Designing a nanobody against hemerythrin

The target is hemerythrin from Clostridiaceae: MFRWDEVFSCKIARFDEQHRQLFLLANTLLDIIKSDQNADHYDEIVAALNALKDYTVHHFHAEESLMEQYGYPKLMSHRMQHKRFLAKVQEMLDQDVDQNQAEVSMELLTFLADWIQKHIMEVDSQYGAYLNDKGIY

The starting nanobody, numbered sequentially along its chain: QVQLQESGGGLVQPGGSLRLSCAASGSISSYYGVGWYRQAPGKQREPVAISLSNGLTSYAEPVKGRFTISRDNAQNKVYLQMNSLKPEDTAVYYCWLQSGDLGGESWGQGTQVTVSS

Computed backbone of the complex, before any changes:
Amino acid sequence: MFRWDEVFSCKIARFDEQHRQLFLLANTLLDIIKSDQNADHYDEIVAALNALKDYTVHHFHAEESLMEQYGYPKLMSHRMQHKRFLAKVQEMLDQDVDQNQAEVSMELLTFLADWIQKHIMEVDSQYGAYLNDKGIY
Amino acid sequence: QVQLQESGGGLVQPGGSLRLSCAASGSISSYYGVGWYRQAPGKQREPVAISLSNGLTSYAEPVKGRFTISRDNAQNKVYLQMNSLKPEDTAVYYCWLQSGDLGGESWGQGTQVTVSS
């Protein structure tokens, strides 16, 4: 379970809000995967993944737009990380989830957990400090 | 585009209940998610509950077991039943819609919930 903690704050209020929503959507997927593993959860997994993917695209666009507006020097590196994440999510969605639902879902969960936490703590915090110096909170 | 109007907030004692309602000006059945956020004084706005397009629901930890989200797609309404209310639930509650890519959220104007003796 992903629990929000102040350590995850990037010090930009709007993006902290969006990161909390990403945690909620990711926890929704985790809860489905951890429920009765012998049951077929295909429709629930697809719904949670689509919500997470589309919200993630919305969030990435909002971040990149603000970084571009204020000339963040690492914008292109940040965009590349966003593109790699989305490509990996799509690759995992293209796998045959119905045949190997539990194994594919656990692999996807592990990837999402590691990436979300690492990206927020290590990468997003850098643009927060930059934007704070420009007066954006 | 879709306009959202909240109602049902007010003053309630600890342990009490409230039911929030959100009326949408258009169809909510085609959106990925609908839900509720809240913003307490001096704090950032946070998600509370969501209902995904297939009816699956998810809740923030502080409200699990006490709050229930539901939707009426035919009437384009979203509800939040809030039971066992605590002073820390005091906040402005906002109805929220997730529509998709670049323009992907719509918000209501909020309704105040105050839990106090």

Every structure here is a prediction, and every outcome is computed rather than measured.

Problem: The first step changes the binder's tyrosine 32 to lysine in CDR1, leucine 52 to methionine and leucine 56 to lysine in CDR2, and glutamine 98 to aspartate in CDR3. What happens?

Solution: The modelled interface deteriorates. Originally, Tyr32 and Gln98 hydrogen-bond to the target's Asp54 and Ala51 backbone, respectively, while the leucines cover its Ala48, Thr28 and Ile32. The variant cannot be placed reliably, and no single substitution can be blamed.

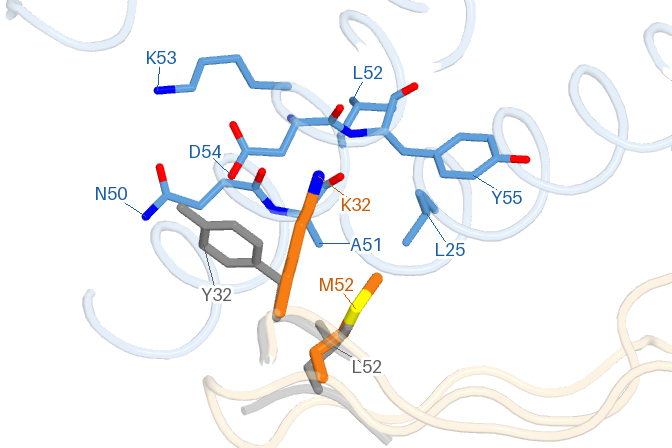
Tyrosine 32 to lysine and leucine 52 to methionine near target Ala51 and Asp54, with old side chains gray, new ones orange and target residues blue. Throughout, dashed lines are the polar contacts of just the one model drawn; the text goes by what most predictions agree on, which may be fewer bonds.

Problem: What does glutamate 105 to serine do in CDR3?

Solution: It is computed to be unfavorable. Glu105 forms a salt bridge with target Arg14, hydrogen-bonds to His58 and lies against Tyr55. Short, neutral serine probably cannot replace these interactions, though its position is uncertain.

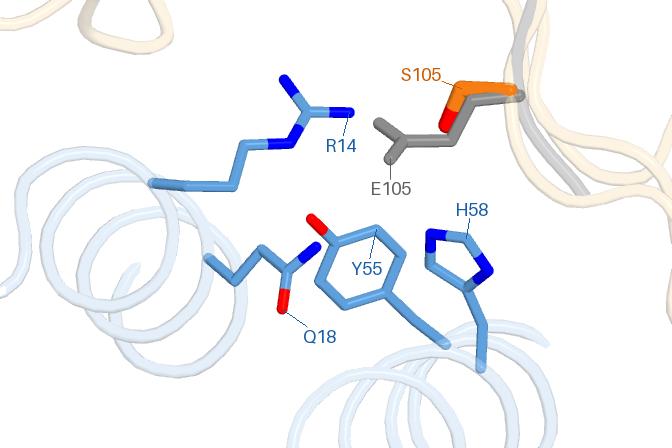
Glutamate 105 to serine, with target Arg14, Tyr55 and His58.

Problem: How about tyrosine 32 to threonine, serine 58 to aspartate in CDR2, and glycine 104 to glutamate with glutamate 105 to methionine in CDR3?

Solution: The modelled interface deteriorates, leaving no dependable pose. Gly104 only grazes target His58, but the other substitutions put hydrogen bonds to target Asp54 and Thr28 at risk and remove the charge paired with Arg14.

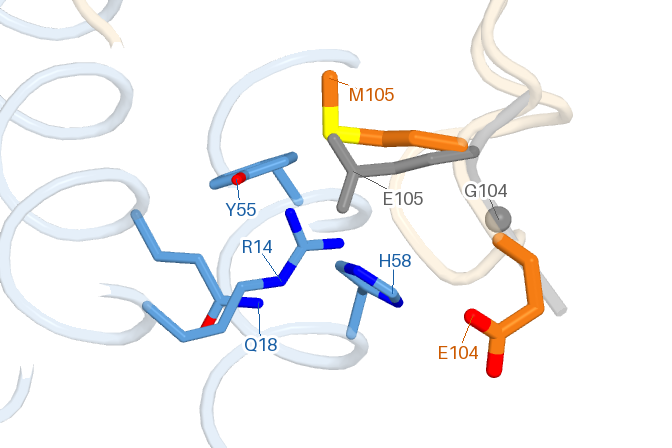
Glutamate 105 to methionine and glycine 104 to glutamate, with target Arg14 and His58.

Problem: What follows from tyrosine 32 to arginine, serine 58 to glutamine, tyrosine 59 to histidine in CDR2, and leucine 102 to isoleucine in CDR3?

Solution: The combination is computed to be unfavorable. Beforehand, Tyr32 and Ser58 supply hydrogen bonds, Tyr59 brushes target Leu24, and Leu102 rests against target His61. The new contacts are too uncertain to explain the result.

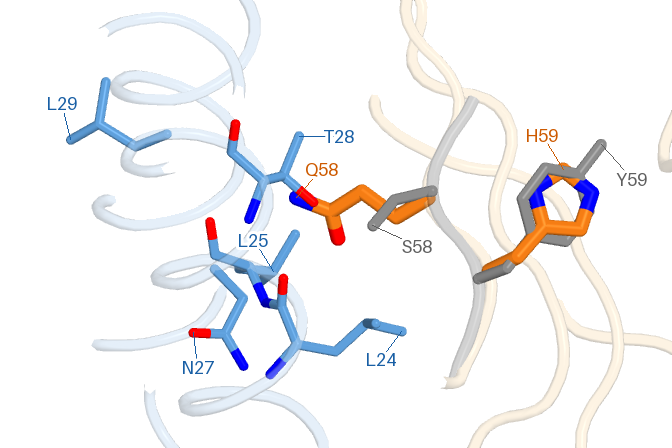
Serine 58 to glutamine and tyrosine 59 to histidine, with target Leu24 and Thr28.

Problem: Does leucine 52 to isoleucine make a difference?

Solution: Yes, the modelled interface deteriorates. Leu52 sits against target Ala48. Isoleucine is equally large but branches nearer the backbone, which may suit this helical surface less well; no trustworthy pose confirms that.

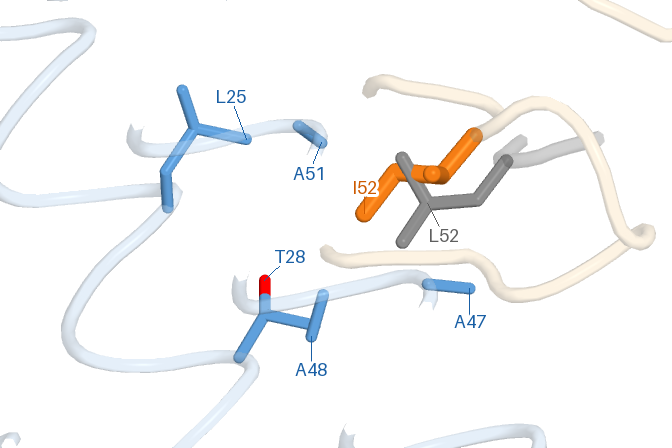
Leucine 52 to isoleucine, with target Ala48 and Ala51.

Problem: What about leucine 52 to phenylalanine, serine 58 to glutamate, tyrosine 59 to proline and, in CDR3, aspartate 101 to glycine?

Solution: Together they are computed to be unfavorable, and the binder's placement is unresolved. Removing Asp101 should ease repulsion from target Asp54, but proline may distort the backbone, and Ser58's hydrogen bond to target Thr28 may be lost.

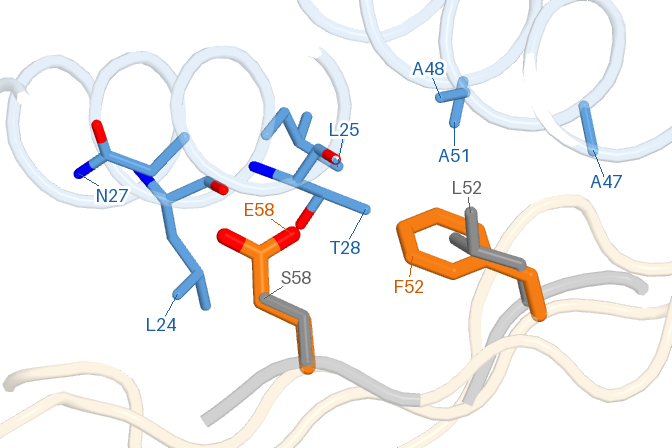
Leucine 52 to phenylalanine and serine 58 to glutamate, with target Thr28 and Ala48.

Problem: How does tyrosine 32 to glutamate fare?

Solution: The modelled interface deteriorates. Tyr32 leans on target Asp54 and hydrogen-bonds to it. Glutamate would bring like charges together, a plausible cause, although the variant has no reliable pose.

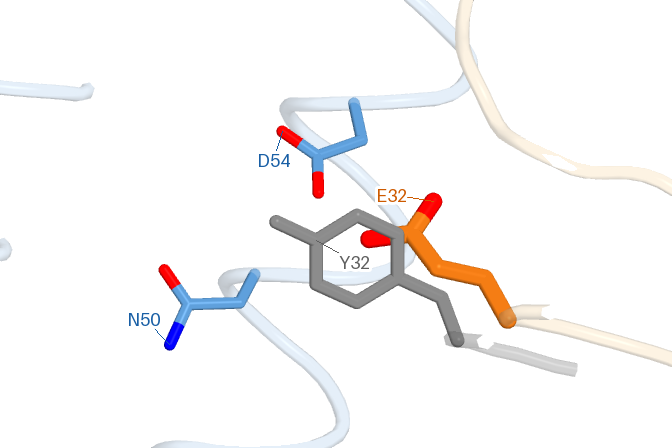
Tyrosine 32 to glutamate, with target Asn50 and Asp54.

Problem: What does leucine 56 to asparagine do in CDR2?

Solution: This step is computed to be unfavorable. Leu56 covers target Thr28 and Ile32. Asparagine's contacts cannot be assigned, but a polar amide probably suits that largely nonpolar patch poorly.

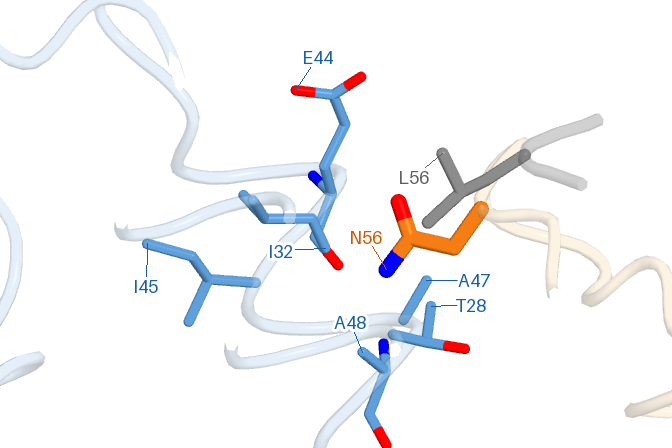
Leucine 56 to asparagine, with target Thr28 and Ile32.

Problem: And leucine 56 to methionine, which keeps the side chain nonpolar?

Solution: Again the modelled interface deteriorates, with no clear placement. Hydrophobicity alone seems insufficient beside target Thr28 and Ile32, so leucine's branched shape may matter. The starting design is still the running best.

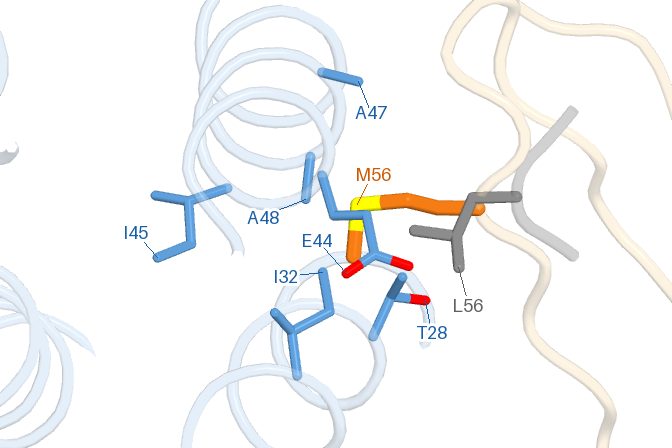
Leucine 56 to methionine, with target Thr28 and Ile32.

Problem: What comes of leucine 52 to tryptophan?

Solution: The modelled interface improves greatly, and this becomes the running best. Where leucine meets target Ala48, Trp52 reaches Gln21, Leu25 and Ala51. Its broad ring system appears to bridge neighboring helices in a way isoleucine cannot; methionine and phenylalanine, tried only in combinations, offer no clean comparison.

Nearby contacts rearrange too. Binder Asn54 gains a hydrogen bond to the target's Ala47 backbone, Leu56 trades target Ile32 for Ala48, and Ser58 settles against target Leu24. Binder Ile50 and Trp96 lose touch with target Leu24 and Gln21, respectively.

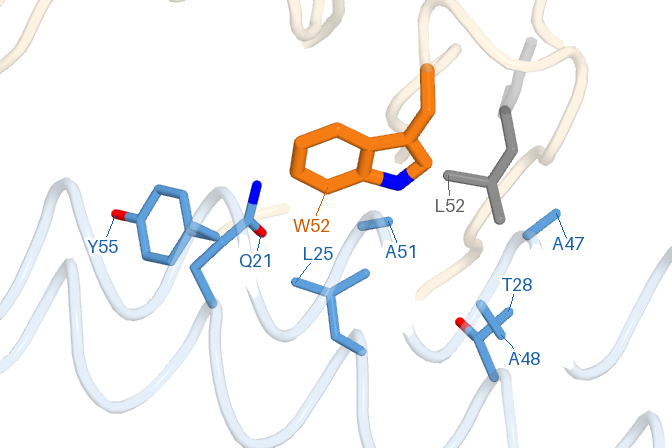
Leucine 52 to tryptophan, with target Gln21, Leu25 and Ala51.

Problem: With Trp52 in place, what does tyrosine 32 to lysine do?

Solution: It is computed to be strongly unfavorable. Tyr32 lies against target Asp54, so a salt bridge might be expected, yet Lys32 finds no lasting partner. The binder shifts, separating Trp52 from target Ala51 and Glu105 from its packing against target His58. An opposite charge nearby does not guarantee pairing.

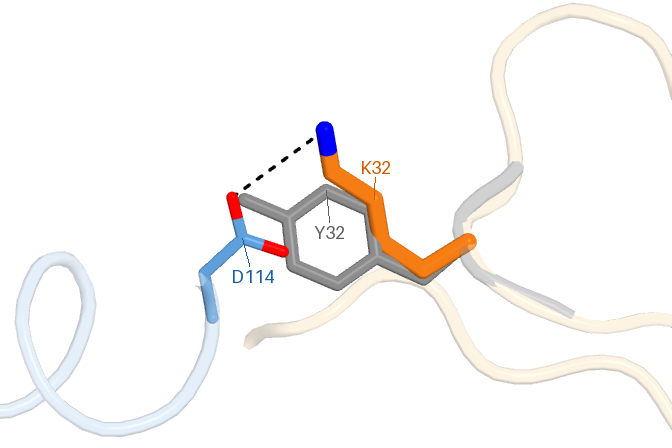
Tyrosine 32 to lysine, with target Asp114.

Problem: What happens with tyrosine 32 to valine, leucine 56 to phenylalanine, tyrosine 59 to phenylalanine and leucine 102 to asparagine?

Solution: The modelled interface deteriorates sharply. Val32 scarcely reaches target Asp54, and Phe56 keeps target Thr28 and Ala48 but loses Ala47. Asn102 gives up target His61 for a glancing contact with His58, while position 59 stays marginal. Thinner packing at several sites may add up.

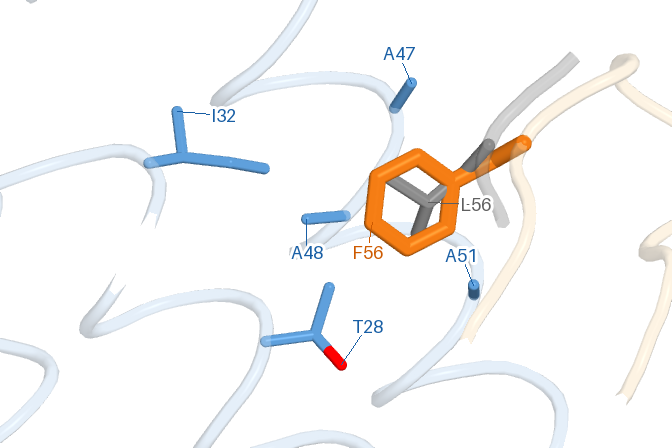
Leucine 56 to phenylalanine, with target Thr28, Ala47 and Ala48.

Problem: How does glutamine 98 to leucine fare in CDR3?

Solution: It is computed to be favorable, and joins Trp52 in the running best. Gln98 by now simply rests against target Tyr55, without its original hydrogen bond. Leu98 keeps that contact and adds target His58, suggesting that a nonpolar side chain fits these rings better.

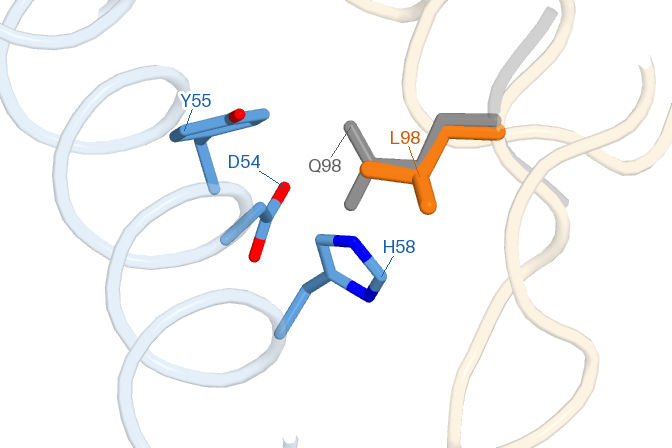
Glutamine 98 to leucine, with target Tyr55 and His58.

Problem: What about tyrosine 32 to lysine, serine 58 to alanine, tyrosine 59 to leucine and leucine 102 to isoleucine?

Solution: The modelled interface improves, and all four are carried forward. Lys32 keeps tyrosine's contact with target Asp54 and adds a salt bridge. Ala58 gives up serine's hydrogen bond to target Thr28 but nestles against that residue and Leu24. Leu59 still only skims target Leu24, Ile102 retains target His61, and Trp52 loses target Gln21.

Lys32 thus behaves differently alongside Leu98 and these companions. Context appears to matter, and no one substitution can take the credit.

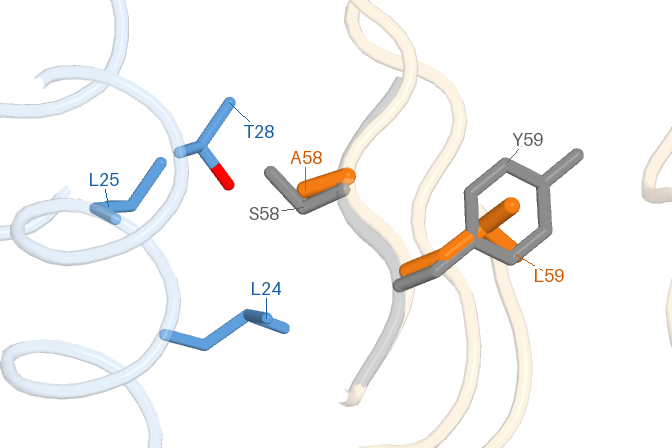
Serine 58 to alanine and tyrosine 59 to leucine, with target Leu24 and Thr28.

Problem: What results from leucine 56 to serine, threonine 57 to valine and leucine 59 to phenylalanine in CDR2, plus leucine 98 to isoleucine?

Solution: The set is computed to be highly unfavorable, and no credible pose emerges. Thr57 and Leu59 make only faint contacts, so likelier causes are disturbing Leu56, against target Thr28, Ala47 and Ala48, or Leu98, against target Tyr55 and His58.

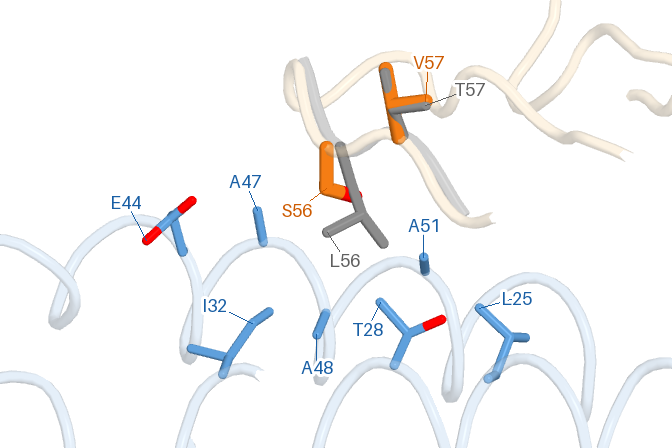
Leucine 56 to serine and threonine 57 to valine, with target Thr28, Ala47 and Ala48.

The overall best design carries Lys32, Trp52, Ala58, Leu59, Leu98 and Ile102. Its interface is confidently predicted and computed to be far more favorable than the starting one.

Its sequence is: QVQLQESGGGLVQPGGSLRLSCAASGSISSYKGVGWYRQAPGKQREPVAISWSNGLTALAEPVKGRFTISRDNAQNKVYLQMNSLKPEDTAVYYCWLLSGDIGGESWGQGTQVTVSS

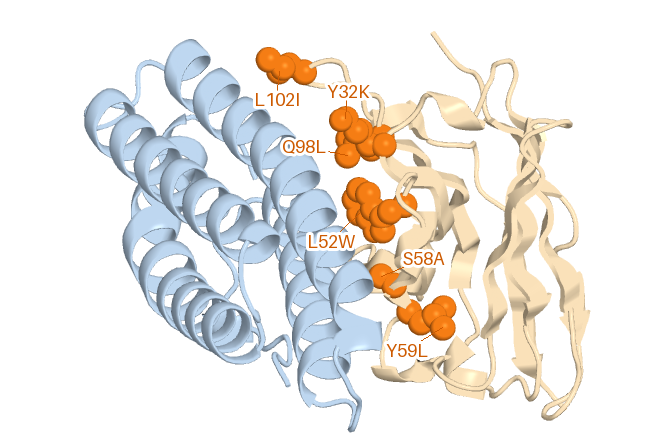
The final complex, with the target pale blue, the binder pale orange and side chains that differ from the start as orange spheres.

What, then, does this target want? The predictions favor well-shaped nonpolar side chains against its helices. The clearest evidence supports a large aromatic tryptophan at binder position 52, which ends up against target Leu25, Ala51 and Tyr55, and leucine at 98, against target Tyr55 and His58. They also favor keeping leucine at 56, and accommodate small alanine at 58 and a branched hydrophobic residue at 102.

Polar contacts complete the modelled interface. Framework residues Tyr37 and Gln44 hydrogen-bond to the target, the former to Gln21 and the latter to Asp16 and Arg20, while binder Arg45 and Lys64 pair with target Glu17 and Asp31, though no step tests these positions. Glu105 appears worth keeping, even though it ends against target His58 without its original salt bridge.

The predictions discourage glutamate at 32 beside target Asp54, isoleucine at 52, asparagine or methionine at 56, and serine at 105. They support lysine at 32 only in the combination where it reaches Asp54.